Tuning a minibinder against a bacterial FMN reductase-like protein

The target is a bacterial NADPH-dependent FMN reductase-like domain-containing protein, possibly represented here by a single domain. Its binding site is mostly helical, with neighbouring strands and loops.

Target sequence: MSVLALSTSACPDSINYRGLLLLNNICNFDRVARLSDWNLPVVNVNGMEDPVPQSLLDLIDEMWKYDKFVFAVPEFTAMMSSSTKNLLDWLVVTNNMNLGHGEGYPFTKKHVIILTFTPSGNEGGSRHFEQTKEVFKKLGANVIYVEAFNDCWETVVPGNEQHFAKAGQRLNNYLSYQKDNSKHFKNKYLQWNQKWSNNGTGI

Starting binder, 70 residues: MTKEEQLKELFEGYEEMQEDFEIASNVTFADMEQGLLDDEDREEYKEAEKDMREFTANFIKIIEAVKAQL

Computed backbone of the complex, before any changes:
């Protein structure tokens, strides 16, 4: 199962990109990328017969290779960033023009995690999730988890990977989830119960 | 194993089971919203929910028993 971690920030040196790089030390994503490398213009559909940017088609081809996605989405004005919205709008345009790989989007019917790395305090970075989840779900994503990381000017710095160790393990657990994990949960419970119920030793 | 070591292991096991159940719940509801669950998947989740309730009840009983010995 291959995972693309994509920062949707317009800024090449975004804390959303750098945050994914730190998480990558634990999660070992198949690719860590940043949207800015594709230089997408603001969507313009005035000429639907006009060619779309080749970089958009290249990005779509790249995204279709992966089974799961981790998007690091900046928050501005309690909403997803304009660059994230622009990507989603381009995906809709290309789908309507039948320029993708078939019906749907690269993440349709696939598991998606949405993260936000923000310099803001506790309430920052998480306000956009309700709306952002709804947009991704409307485009067919299975959004399984969201998380905001705060105070990121201080925490998203070189060498601070351990700060993200628990979050990285949590992401790994979501990304590795399989349908038969219910059997694993039951087996784990039965083993625990046997260990502690069979305690003739004085528990 | 000392009683302190037993308590630590009990709480670590509870936290792990709680996280496993939260993950199962979140993924199951995401797949359900996209119409990707069959009846077997739904039944397996209901069984996991029942197991988590039983686990929590047993965890509380064991913690009370250990606490009574300290």
């Amino acid at each position: 199962m291959s995972v693309l971690a994509l920062s949707t920030s317009a800024c090449p040196d975004s804390i959303n990109y750098r945050g994914l790089l730190l998480l990558n030390n634990i999660c070992n994503f198949d690719r860590v990328a940043r949207l800015s490398d594709w230089n997408l213009p603001v969507v313009n559909v005035n000429g639907m017969e006009d060619p779309v940017p080749q970089s958009l088609l290249d990005l779509i081809d790249e995204m279709w290779k992966y089974d799961k996605f981790v998007f690091a989405v900046p928050e501005f004005t309690a909403m997803m960033s304009s660059s994230t919205k622009n990507l989603l709008d381009w995906l809709v345009v290309t789908n309507n023009m039948n320029l993708g790989h078939g019906e749907g989007y690269p993440f349709t019917k696939k598991h998606v995690i949405i993260l936000t790395f923000t310099p803001s305090g506790n309430e920052g970075g998480s306000r956009h999730f309700e709306q952002t989840k709804e947009v991704f779900k409307k485009l067919g994503a299975n959004v399984i988890y969201v998380e905001a990381f705060n105070d990121c000017w201080e925490t998203v710095v070189p060498g601070n990977e351990q700060h993200f160790a628990k979050a990285g393990q949590r992401l790994n657990n979501y990304l590795s989830y399989q349908k038969d994990n219910s059997k694993h949960f039951k087996n784990k419970y039965l083993q625990w119960n046997q260990k502690w119920s069979n305690n003739g030793t004085g528990i | 194993m000392t009683k302190e070591e037993q308590l630590k292991e009990l709480f670590e096991g509870y936290e792990e089971m709680q996280e496993d159940f939260e993950i199962a719940s979140n993924v199951t509801f995401a797949d359900m919203e996209q119409g990707l669950l069959d009846d077997e998947d739904r039944e397996e989740y209901k069984e996991a929910e029942k197991d988590m309730r039983e686990f929590t009840a047993n965890f509380i009983k064991i913690i009370e028993a250990v606490k009574a010995q300290l």

All structures and outcomes here are predictions from a modelled interface, not measurements.

Binder helix 1 runs from target Trp196 and Trp192, past Phe185 and Tyr174, to the loop around Asn142. Helix 2 returns along target Lys186, Tyr189 and Trp192. Each round is compared with the parent sequence, meaning the best design so far.

Round 1. Q: What happens with binder substitutions Asp20→Glu and Ala24→Leu in helix 1, plus Phe55→Leu in helix 2? A: They are predicted to improve binding, and all three enter the parent sequence. Glu20 keeps the salt bridge to target Lys188 and now also lies against it. Leu24 reaches beyond target Tyr177 to Ser182, while Leu55 stays on Tyr189 and Trp192. The longer helix 1 side chains may fill the interface better, though no substitution is tested alone.

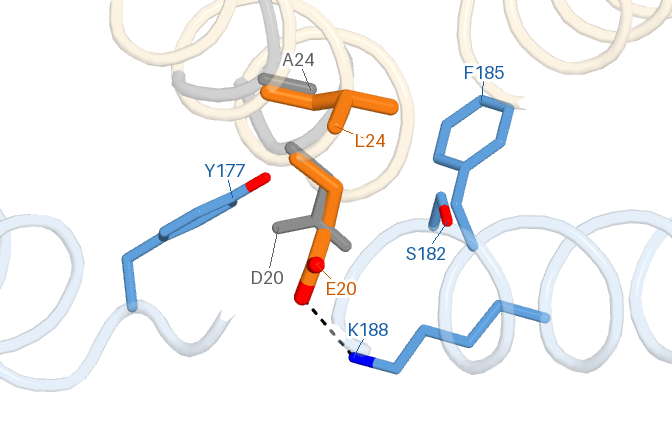
Asp20→Glu and Ala24→Leu near target Tyr177, Ser182, Phe185 and Lys188, with old side chains gray, new ones orange and target residues blue. Dashes in these pictures mark polar contacts in a single prediction; the description keeps to bonds found in a majority of the models.

Round 2. Q: How does Leu10→Asp, early in helix 1, fare? A: Predicted binding is about the same, so the parent sequence stays. Leucine rests on target Trp192 and Trp196. Aspartate gives up Trp192 but adds a hydrogen bond to Trp196 and a salt bridge to Lys195, apparently an even trade.

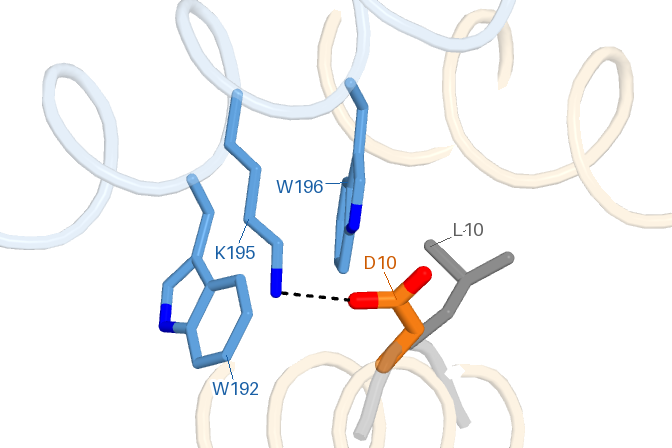
Leu10→Asp beside target Trp192, Lys195 and Trp196.

Round 3. Q: What does Ile23→Val do in the middle of helix 1? A: It leaves predicted binding essentially unchanged and is not kept. Both branched side chains touch target Asn173 and Tyr174, suggesting that isoleucine's extra carbon adds little.

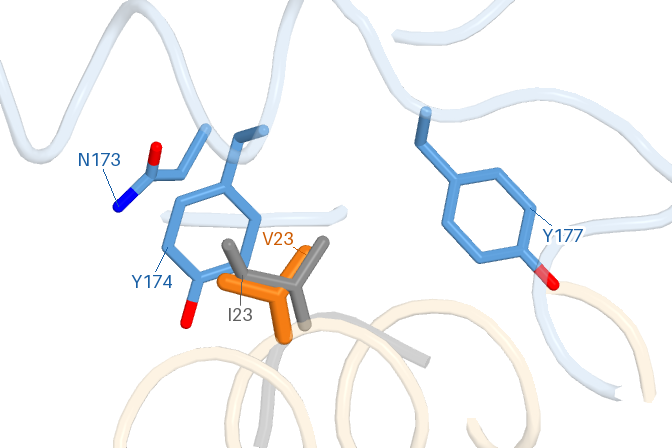
Ile23→Val beside target Asn173, Tyr174 and Tyr177.

Round 4. Q: What follows from Met17→Asp and Gln34→Ser, both in helix 1? A: The pair is predicted to destabilize the complex greatly and is dropped. Asp17 forms a salt bridge with target Lys188 but loses methionine's packing against Phe185 and Tyr189. Ser34 hydrogen-bonds to target Asn142, whereas the longer glutamine reaches the backbone of Lys137 and Ala141. Binder Asp51 also loses its salt bridge to target Lys186. Any of these losses could contribute.

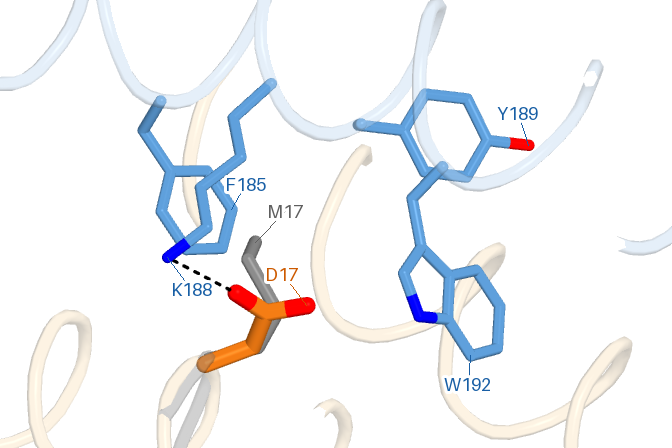
Met17→Asp among target Phe185, Lys188, Tyr189 and Trp192.

Round 5. Q: What about Met17→Trp and Glu20→Arg, with Ala65→Tyr late in helix 2? A: This variant is predicted to bind worse and is set aside. Trp17 adds contact with target Trp192, and Tyr65 newly reaches Thr201. However, Arg20, despite a hydrogen bond to target His184, replaces the salt bridge to Lys188 with a nearby positive charge. Repulsion plausibly outweighs the added packing.

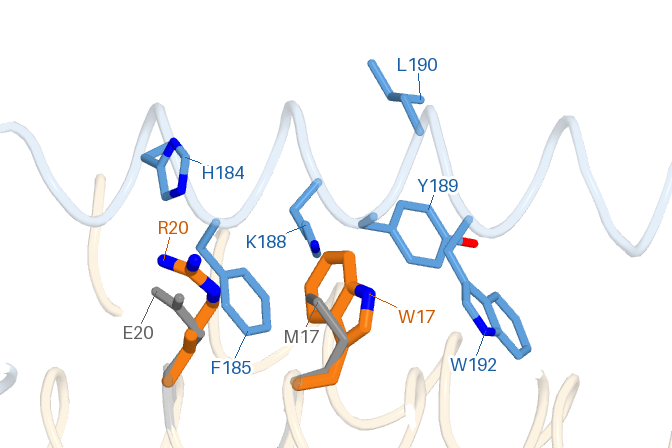
Met17→Trp and Glu20→Arg near target His184, Phe185, Lys188 and Trp192.

Round 6. Q: How do Gln34→Asn in helix 1 and Ala48→Leu in helix 2 combine? A: Predicted binding holds about level, and neither is adopted. The shorter Asn34 hydrogen-bonds to target Ala141 and Asn142 but no longer reaches Lys137 or Gly140. Leu48 touches target Ser182 and Lys186 as well as Phe185. A loss and a gain may be cancelling.

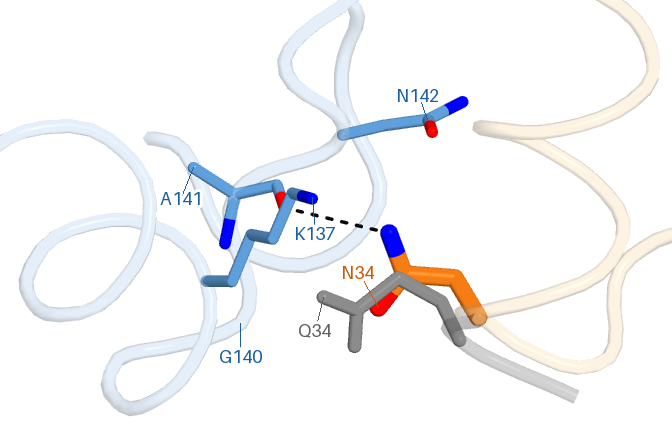
Gln34→Asn beside target Lys137, Gly140, Ala141 and Asn142.

Round 7. Q: What is the effect of Leu10→Arg, with Ala48→Thr and Phe59→Val in helix 2? A: Together they are predicted to impair binding, so the parent sequence stands. Arg10 still meets target Trp192 and Trp196, adding a backbone hydrogen bond, and Thr48 still meets Phe185. Val59 only grazes target Trp192, where phenylalanine rests its ring, so lost aromatic packing is one possible cause.

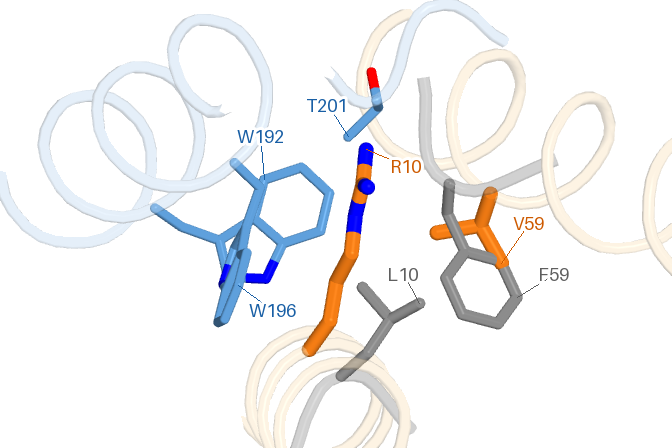
Leu10→Arg and Phe59→Val around target Trp192 and Trp196.

Round 8. Q: Where do Ile23→Lys and Asn26→Met in helix 1, with Asp51→Asn in helix 2, lead? A: The design is predicted to bind far worse and is discarded. Lys23 keeps isoleucine's partners, but Met26 loses the hydrogen bond to target Tyr174. Neutral Asn51 cannot form the salt bridge to target Lys186, and binder Glu20 loses its own to Lys188. These missing polar links may together explain the drop.

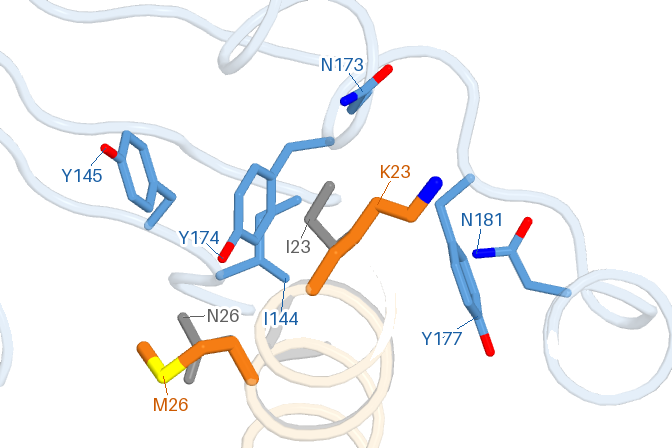
Ile23→Lys and Asn26→Met near target Asn173, Tyr174 and Tyr177.

Round 9. Q: What does Glu44→Leu in helix 2 change? A: Little changes in predicted binding, and Glu44 stays. A hydrogen bond to target Ser182 gives way to packing against Ser182 and Lys183, seemingly of similar worth.

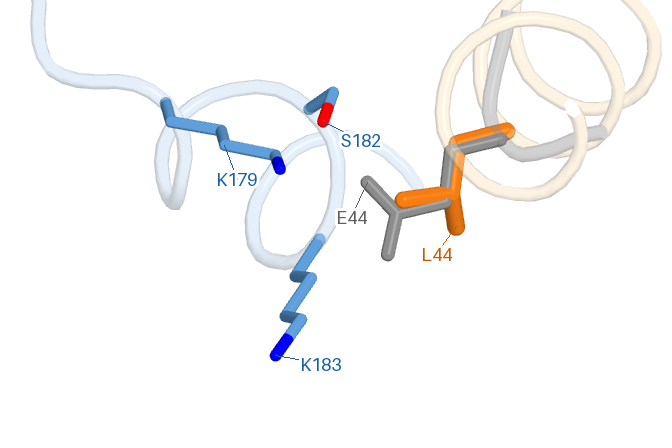
Glu44→Leu beside target Lys179, Ser182 and Lys183.

Round 10. Q: How do Met17→Ile and Glu22→Val in helix 1 fare? A: They are predicted to destabilize the complex and are not kept. Binder position 22 hardly meets target Tyr174 either way. Ile17 trades target Tyr189 for Trp192, and binder Glu20 slips off Phe185. Flexible methionine may fit this aromatic patch better than branched isoleucine, though the contacts do not settle it.

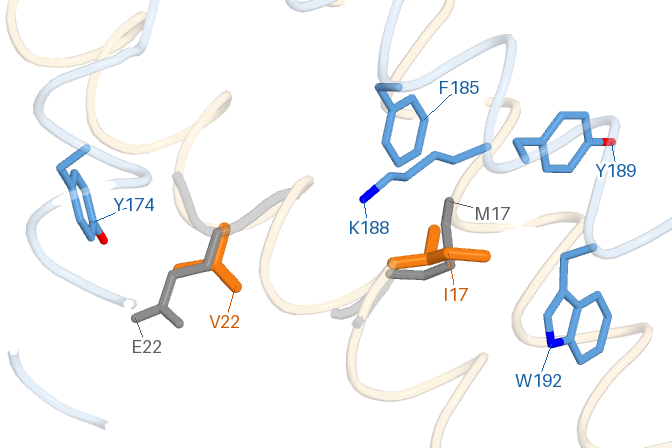
Met17→Ile and Glu22→Val with target Tyr174, Phe185, Tyr189 and Trp192.

Round 11. Q: What happens when helix 1 takes Glu9→Thr, Glu22→Val and Asp31→Leu? A: The set is predicted to impair binding and is dropped. Thr9 loses the salt bridge to target Lys195, while Val22 remains peripheral. Leu31 cannot make aspartate's hydrogen bonds to target His111 and Asn142, and offers almost no packing in return. The lost polar pairings probably matter.

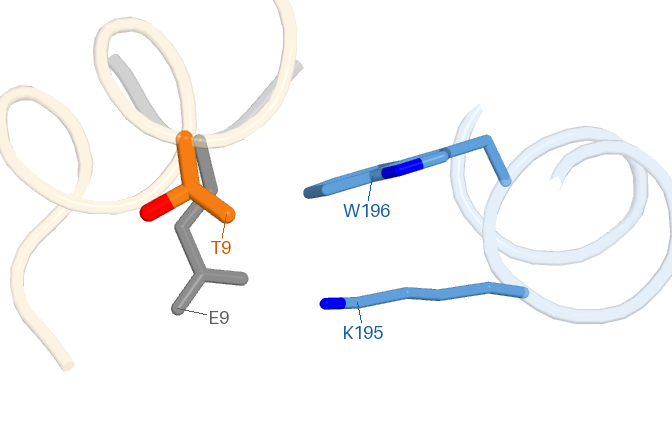
Glu9→Thr beside target Lys195 and Trp196.

Round 12. Q: What about Leu10→Asp together with Ile62→Phe, late in helix 2? A: The pair is predicted to stabilize the complex, and both join the parent sequence. Asp10 again bonds to target Lys195 and Trp196. Phe62 extends beyond isoleucine's partner, target Trp196, to Asn199 and Gly200. Since Leu10→Asp alone is neutral in round 2, the larger ring likely supplies the gain, by itself or in concert with Asp10.

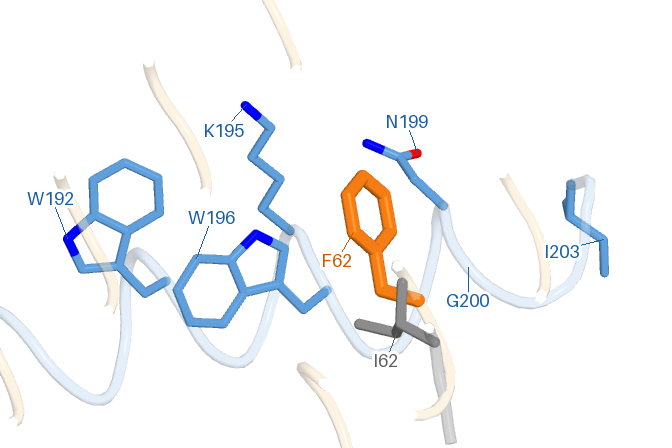
Ile62→Phe near target Trp196, Asn199 and Gly200.

Round 13. Q: What follows from Glu22→Ala, Gln34→Glu and Phe62→Leu? A: This variant is predicted to bind worse, leaving the parent sequence in place. Ala22 has little contact. Glu34 lacks glutamine's amide donor and loses the hydrogen bonds to the target backbone at Lys137 and Ala141, while Leu62 falls short of Gly200. Either change could be responsible.

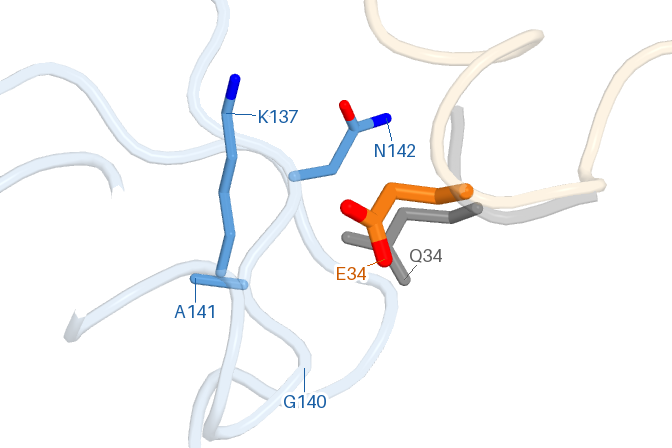
Gln34→Glu beside target Lys137, Gly140, Ala141 and Asn142.

Round 14. Q: How do Ala30→Val in helix 1 and Asp51→Glu in helix 2 combine? A: They are predicted to impair binding severely, and neither is kept. Val30 retains target Asn142 and Ile144, but nearby binder Gln34 loses its bonds to the target backbone, perhaps displaced by the added bulk. Glu51 keeps the negative charge yet loses the salt bridge to target Lys186, suggesting that length matters too.

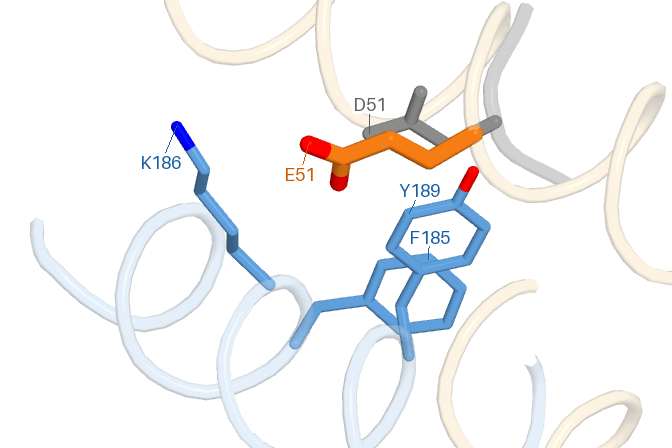
Asp51→Glu beside target Phe185, Lys186 and Tyr189.

Round 15. Q: What does Ala48→Leu do alone? A: It is predicted to improve binding and is carried forward. Alanine touches only target Phe185, whereas leucine also reaches Ser182 and Lys186, probably filling spare room along that helix. This hints that Gln34→Asn masks the benefit in round 6, although the parent sequence differs.

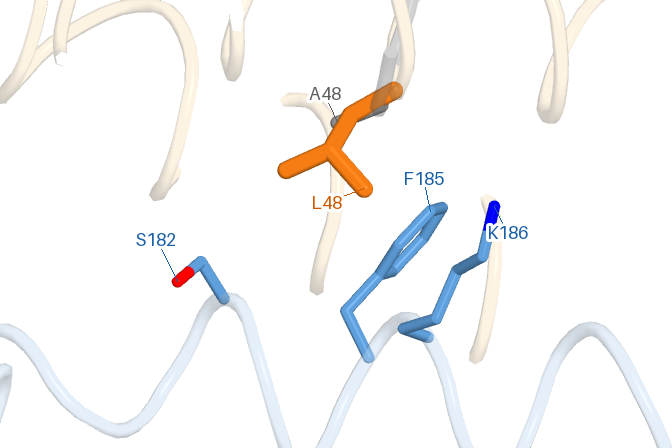
Ala48→Leu beside target Ser182, Phe185 and Lys186.

The best design comes from round 15 and is predicted to bind far better than the start. It carries Leu10→Asp, Asp20→Glu, Ala24→Leu, Ala48→Leu, Phe55→Leu and Ile62→Phe.

Final sequence: MTKEEQLKEDFEGYEEMQEEFEILSNVTFADMEQGLLDDEDREEYKELEKDMRELTANFIKFIEAVKAQL

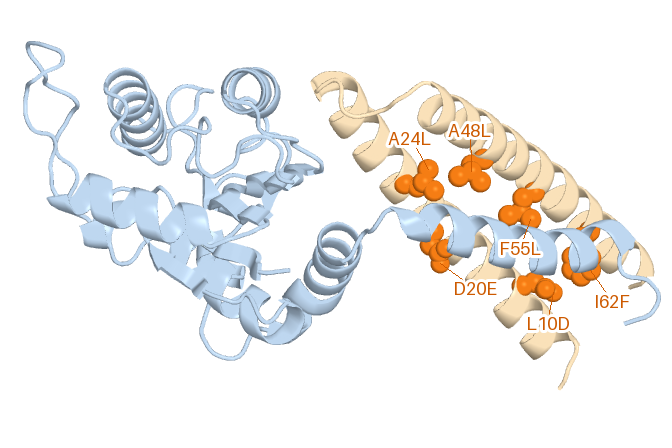
The whole final complex, with the target pale blue, the binder pale orange and side chains that differ from the start as orange spheres.

The predictions favor a binder that covers the target's aromatic helix with hydrophobic side chains. Binder Met17, Leu24 and Leu48 surround target Phe185, Leu55 lies on Tyr189 and Trp192, and Phe59 and Phe62 meet Trp196. The evidence is clearest for leucine at 48, followed by phenylalanine at 62.

Around that core, they favor polar groups of suitable length: binder Glu20 and Asp51 opposite target Lys188 and Lys186, Gln34 reaching the target backbone, and Asn26 and Asp31 bonding to Tyr174 and His111 respectively. Binder positions 10, 23 and 44 tolerate some variation.

The changes to avoid are less certain, because they come in combinations. The predictions argue against a positive charge at binder position 20, replacing Met17, shrinking Phe59, or disturbing Gln34 or Asp51. The salt bridge from Asp51 to target Lys186 is missing in every large predicted loss.